User: The target is the exodeoxyribonuclease 7 small subunit from Thermodesulfobacteriota: MKSKMKFEDALVELKEIIKKLESGNLPLEDSIKLFQEGTELISFSHKKLSEIRKKVEILVEKNGETAFEDFEPES

The starting binder is a nanobody: QVQLQESGGGLVQAGGSLRLTCALSERISSFPYVGWFRQPPGKEREFVASLKPLIGRAHYTDSVKGRFTISRDNAENTLYLQMNSLKTEDTAVYYCAANNSVLYPDDEYYDYWGQGTQVTVSS

This is the structural model for those sequences.
Amino acid sequence: MKSKMKFEDALVELKEIIKKLESGNLPLEDSIKLFQEGTELISFSHKKLSEIRKKVEILVEKNGETAFEDFEPES
Amino acid sequence: QVQLQESGGGLVQAGGSLRLTCALSERISSFPYVGWFRQPPGKEREFVASLKPLIGRAHYTDSVKGRFTISRDNAENTLYLQMNSLKTEDTAVYYCAANNSVLYPDDEYYDYWGQGTQVTVSS
């Protein structure tokens, strides 16, 4: 089964990365690598939030369109 | 050019143990994930175990939990798979792999792969 990381999993992973970086137990090169992994997770999370926001905007528009289309006159 | 080379495969009786070794041309810590996969006879390659080296977190497929252990050496270029309580269904070609993406920890879309080592478990 093909799967990509879920938004919630990305947040859990990011919390683990931050905790490890804050511990100060890594050589500089390893800290840079882990920071780079964190930035990838942030970018992924931002894209997911943008997708959710767009779905909410579409839902709001549909509710507005439904109210607008309640009546059409016959001629 | 990332290179991975497996070794340690062979013939073993059911209930026995083997340790697979993977030599990497780069530091394991350079990869968000490293792992082991296997291809049983006549079947598709499947996930076995992964390690996130800088965190130390390991994941295992259900069928190997408690029997297999993924680990690395302190020199940071060698990945291991300790296989205990082996069963005939563990018979497969085992592959070492490394991934550049934190987004696909258990996916077969790892970026770099070894040539494989045969493990055969006899009853």

Where does it sit?

Expert: It lies against an acid-rich helical face, running from target E13 to F44, and reaches the target's N-terminal loop. CDR1 approaches target E29 and D30, CDR2 covers the area around target E13 and L34, and CDR3 extends toward target F44 and M5. Numbering is sequential along each chain, not an antibody scheme.

All structures and binding effects here are model predictions, not experimental findings. Each mutant is compared with the template, the best binder up to that point.

User: Verdict on I55E?

Expert: Predicted to be detrimental, so the template stays. In CDR2, I55 packs against target L34 and K20, whereas the glutamate mutant has no reliable pose. A charge is probably costly on this greasy patch, especially with target E16 nearby.

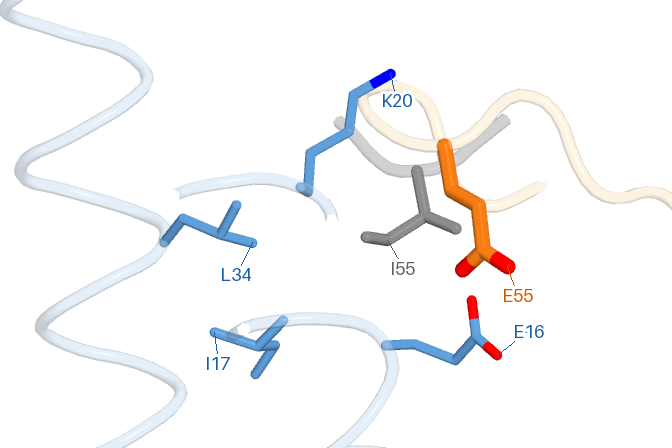
I55E beside target E16, I17, K20 and L34, with the old side chain gray, the new one orange and target residues blue. Each close-up shows one of several predicted models, with close polar atoms joined by dashes; the text follows the consensus of the predictions, so the two can differ.

User: Would L103A make the binder hold the target more firmly?

Expert: No, about as firmly in the model, and it is not kept. This CDR3 leucine rests on target F44 and makes a backbone hydrogen bond with target M5. Alanine holds neither contact, and binder Y104 leaves target K4. New CDR2 packing against target I17 and E16 may compensate.

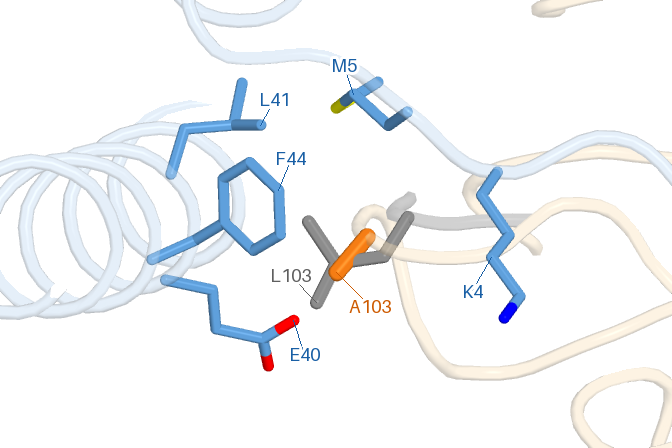
L103A with target K4, M5, E40, L41 and F44.

User: With Y33A+L103R, does the binder become less sticky?

Expert: Yes, it is predicted to be less sticky, and the pair is dropped. Alanine cannot make the hydrogen bond from Y33 in CDR1 to target E13, and arginine brings a charge to where leucine meets target F44. The pose becomes uncertain, and either mutation could be responsible.

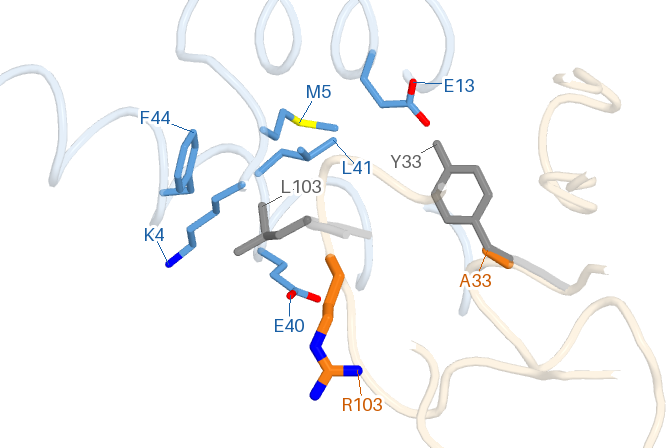
Y33A+L103R, laid onto the template's pose, with target K4, M5, E13, E40, L41 and F44.

User: How does L103H rank against the template?

Expert: Level in predicted binding, so nothing changes. The histidine ring still lies against target F44, though the backbone bond to target M5 goes. Elsewhere, binder S30, I55 and V102 pick up target K33, I17 and E37, respectively. Leucine is apparently not the only side chain tolerated here.

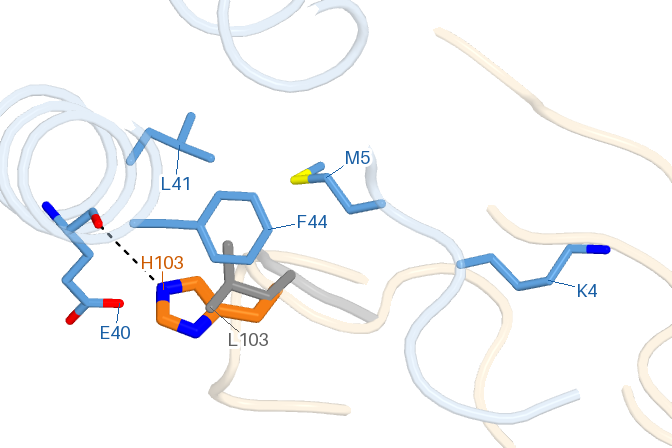
L103H with target K4, M5, E40, L41 and F44.

User: What would you expect from R57L+Y104D?

Expert: Expect roughly unchanged binding, with neither carried forward. In CDR2, R57 gives up salt bridges to target E13 and E16, and leucine simply packs on E13. In CDR3, Y104 packing on target K4 gives way to an aspartate hydrogen bond with the backbone of target S3. Those salt bridges look dispensable, unless the new contacts offset their loss.

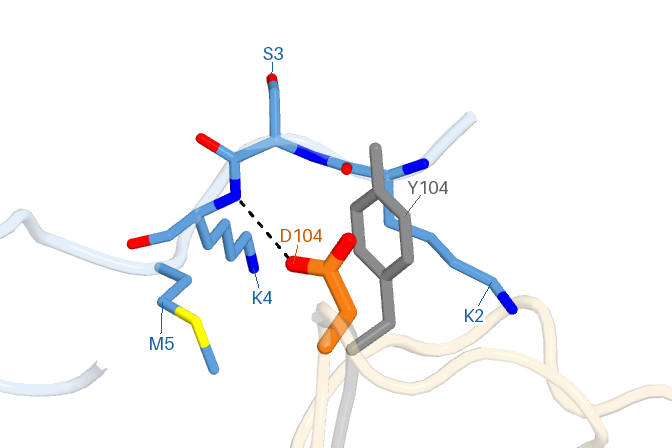
Y104D with target K2, S3, K4 and M5.

User: Verdict on S29L+D107E?

Expert: Neutral in the prediction, and the template stands. S29 in CDR1 only grazes target D30 and K33, and leucine just brushes D30. D107 in CDR3 skims target K2 and S3, while glutamate finds no lasting partner. Both sit at the rim, which probably leaves little to lose.

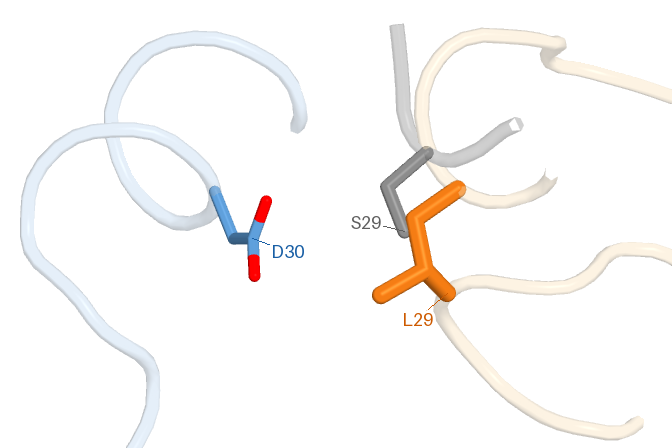
S29L beside target D30.

User: Would R27I+L103D give a firmer hold?

Expert: No, the predicted hold is looser, with no dependable pose, so both are discarded. Isoleucine cannot make the salt bridges that R27 in CDR1 forms with target E29 and D30. Aspartate replaces the leucine on target F44 with a negative charge near target E40. Both are plausible penalties, and this mutant cannot separate them.

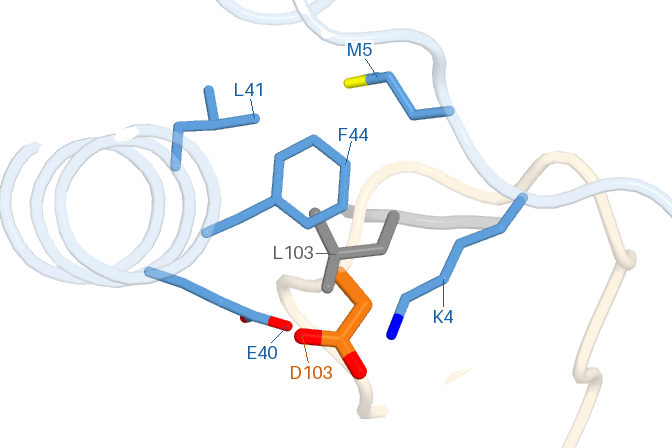
L103D, laid onto the template's pose, with target K4, M5, E40, L41 and F44.

User: Does R57Y make the binder less sticky?

Expert: No, it is predicted to be stickier, and this becomes the template. Arginine's salt bridges to target E13 and E16 give way to a ring lying along target D9, V12 and E13, with a hydrogen bond to D9. Binder Y33 and I55 also gain packing.

Since the leucine-containing mutant was only level, the benefit probably comes from tyrosine's broad ring and hydroxyl rather than from removing the charge.

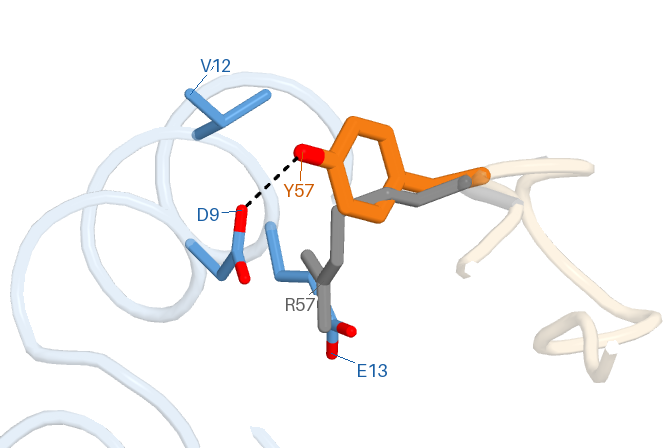
R57Y with target D9, V12 and E13, the old binder laid onto the new pose.

User: Where does K52R+I55L+D106G rank?

Expert: Above the template in predicted binding, so all three are carried forward. In CDR2, R52 keeps lysine's salt bridges to target E13 and E37. L55 covers target E16, I17, K20 and L34 as isoleucine does, but leaves E13. Position 106 in CDR3 has no steady contact before or after.

Binder Y57 moves its hydrogen bond from target D9 to E13, binder Y33 lets go of E13, and binder S101 and L103 engage target E40. This mutant alone cannot credit any single mutation.

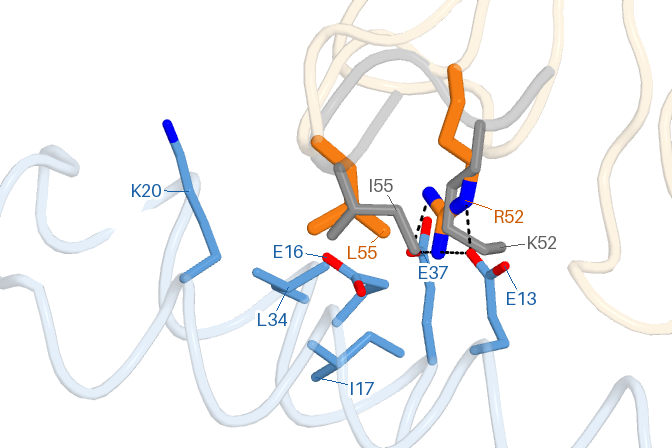
K52R and I55L with target E13, E16, I17, K20, L34 and E37.

User: What should I expect from L55I?

Expert: Expect much weaker binding, so leucine stays. Isoleucine touches the same target residues, E16, I17, K20 and L34, but the pose shifts. Binder Y57 and S101 lose their hydrogen bonds to target E13 and E40, although binder Y33 regains its bond to E13.

This isolates leucine as important in the current template. Isoleucine branches closer to the backbone, which may seat the loop differently.

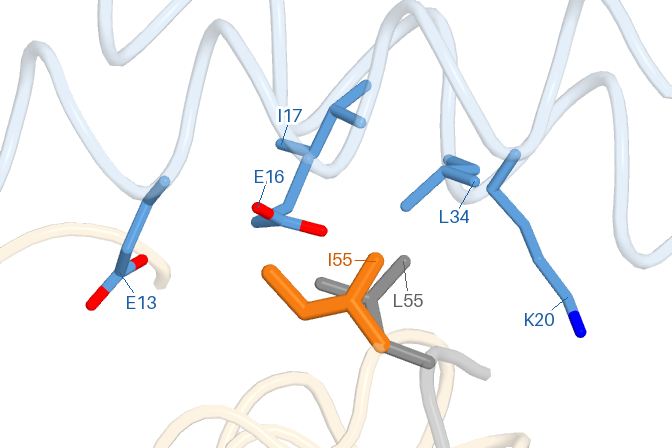
L55I with target E13, E16, I17, K20 and L34.

User: Verdict on P53V+V102L?

Expert: Predicted to be beneficial, and the pair enters the template. Position 53 in CDR2 makes no steady contact as proline or valine. In CDR3, L102 keeps valine's packing on target E37, E40 and L41 but leaves E13. Binder S29 gains a hydrogen bond to target D30, while binder P32 and S101 lose contacts.

Leucine might fit better between the acidic side chains, or valine might alter the shape of CDR2. The contacts do not settle it.

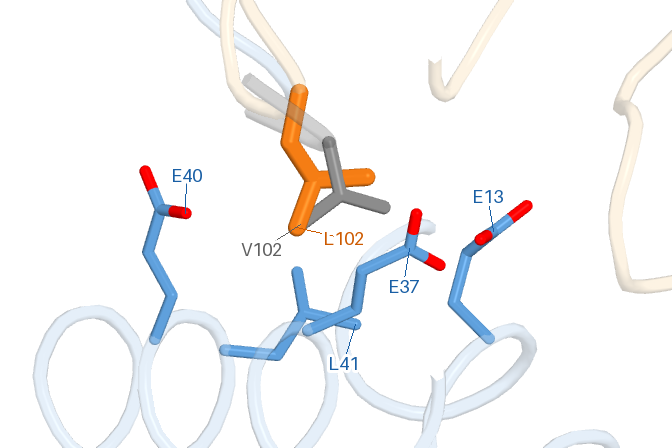
V102L with target E13, E37, E40 and L41.

User: Would S29L+L102V hold the target more firmly?

Expert: No, less firmly in the model, so the template is retained. L29 cannot make serine's hydrogen bond to target D30, and binder S30 loses its backbone bond to target K33. V102 meets target E37, E40 and L41 just as leucine does.

The earlier neutral mutant containing S29L had no such serine bond to lose, which may explain the difference. The smaller side chain at 102 could also contribute.

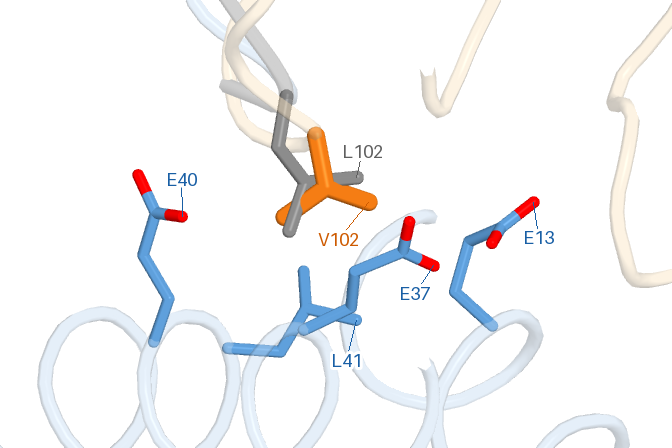
L102V with target E13, E37, E40 and L41.

User: With S30N+L103S+Y104W, is the binder less sticky?

Expert: Yes, less sticky by prediction, and none is adopted. N30 in CDR1 preserves the backbone bond to target K33. S103 loses target M5 and F44 and only brushes K2, while W104 moves from target S3 and K4 onto M5. Binder S29 and P105 also lose their contacts.

Alanine was tolerated at 103 in the starting design, so a smaller side chain there may not be the whole explanation.

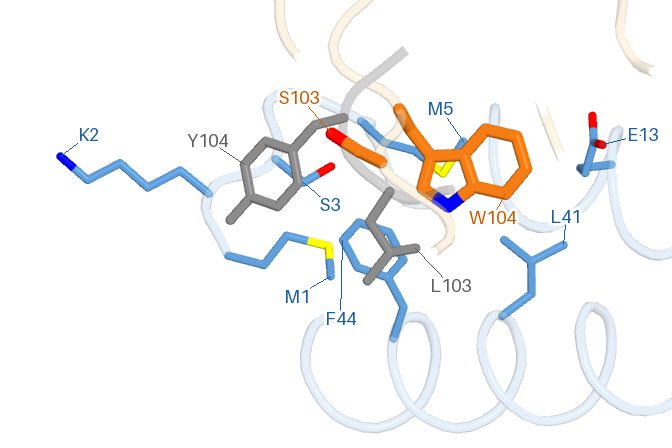
L103S and Y104W with target M1, K2, S3, M5, E13, L41 and F44.

User: How does D107W rank?

Expert: Level with the template in the prediction, so aspartate remains. D107 hardly reaches target K2, whereas W107 packs on target M1 and forms a backbone hydrogen bond with it. A chain end is often mobile, which may be why these added contacts bring no clear gain.

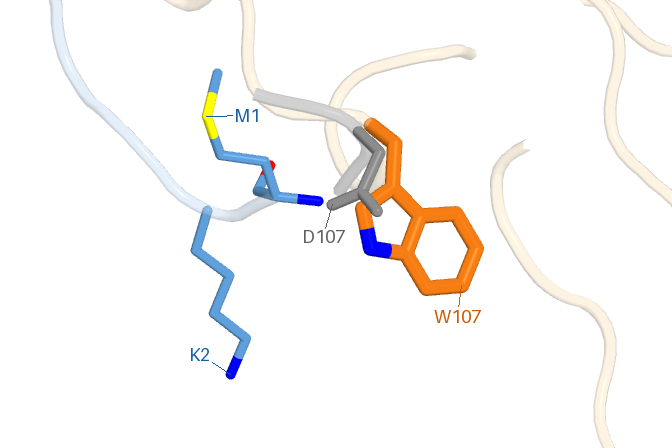
D107W with target M1 and K2.

User: What would you expect from R52H+L55N+Y104F?

Expert: Expect far weaker binding and no trustworthy pose, leaving the template as it is. Histidine is shorter than arginine and mostly uncharged, a poor substitute for bridging target E13 and E37. Asparagine puts a polar group where leucine covers target I17 and L34. Phenylalanine keeps the ring that meets target S3 and K4, so the CDR2 mutations are likelier causes, though none is isolated.

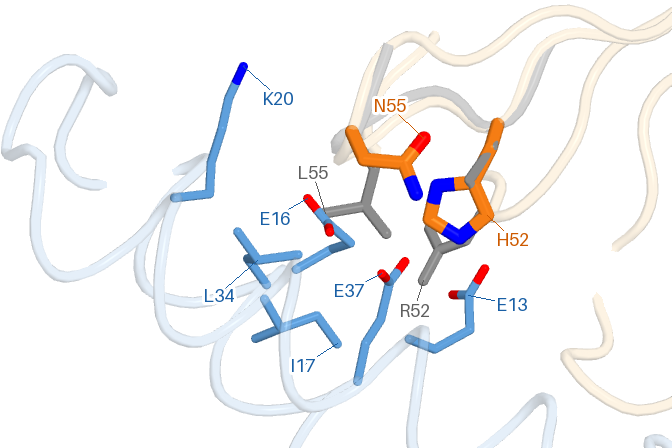
R52H and L55N, laid onto the template's pose, with target E13, E16, I17, K20, L34 and E37.

User: Verdict on R27K+L55I+D107S?

Expert: Predicted to be detrimental, and not retained. R27 packs on target E29 and bridges to D30, while K27 bridges only to E29. I55 keeps target E16 and I17 but loses L34, and S107 gives up a faint contact with target K2. Binder S30 also loses its bond to target K33. Given its earlier result alone, L55I is the leading suspect.

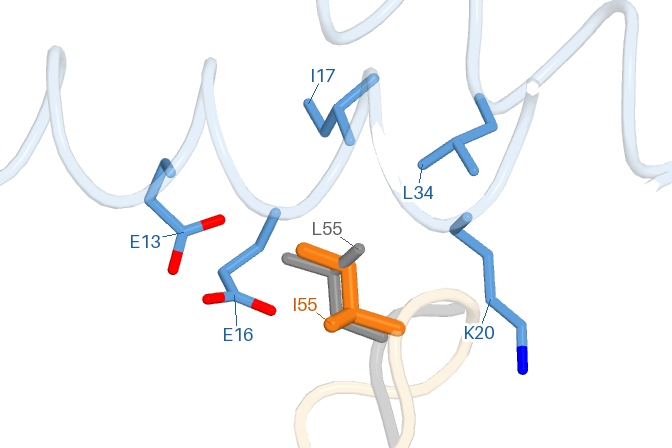
L55I with target E13, E16, I17, K20 and L34.

User: Which design is best overall?

Expert: The one carrying K52R+P53V+I55L+R57Y+V102L+D106G. It is predicted to bind far better than the start, with moderate confidence in the modelled interface.

Its sequence is: QVQLQESGGGLVQAGGSLRLTCALSERISSFPYVGWFRQPPGKEREFVASLRVLLGYAHYTDSVKGRFTISRDNAENTLYLQMNSLKTEDTAVYYCAANNSLLYPGDEYYDYWGQGTQVTVSS

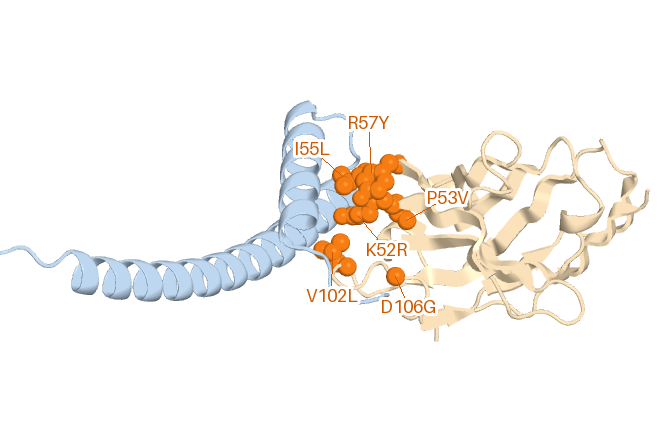
The whole final complex, with the target pale blue, the binder pale orange and side chains that differ from the start as orange spheres.

User: What does this target want from a binder?

Expert: The predictions favor carefully shaped nonpolar side chains, with positive charge at selected sites. The clearest preferences are in CDR2: leucine at 55 over target I17 and L34, and tyrosine at 57 against target E13. Beside them, binder L54 packs on target D30, K33 and L34, and a long basic residue at 52 bridges target E13 and E37.

The best design also uses R27 and S29 against target D30, L102 against target L41, and L103 against target F44 and M5, though support for these comes mostly from combined mutations. Extra contact between position 107 and the target's N-terminus brings no predicted gain.

The predictions argue against charged or polar residues at 55, and against isoleucine there once the surrounding residues have changed. More tentatively, they disfavor charge at 103 and removing the positive charge at 27 or 52.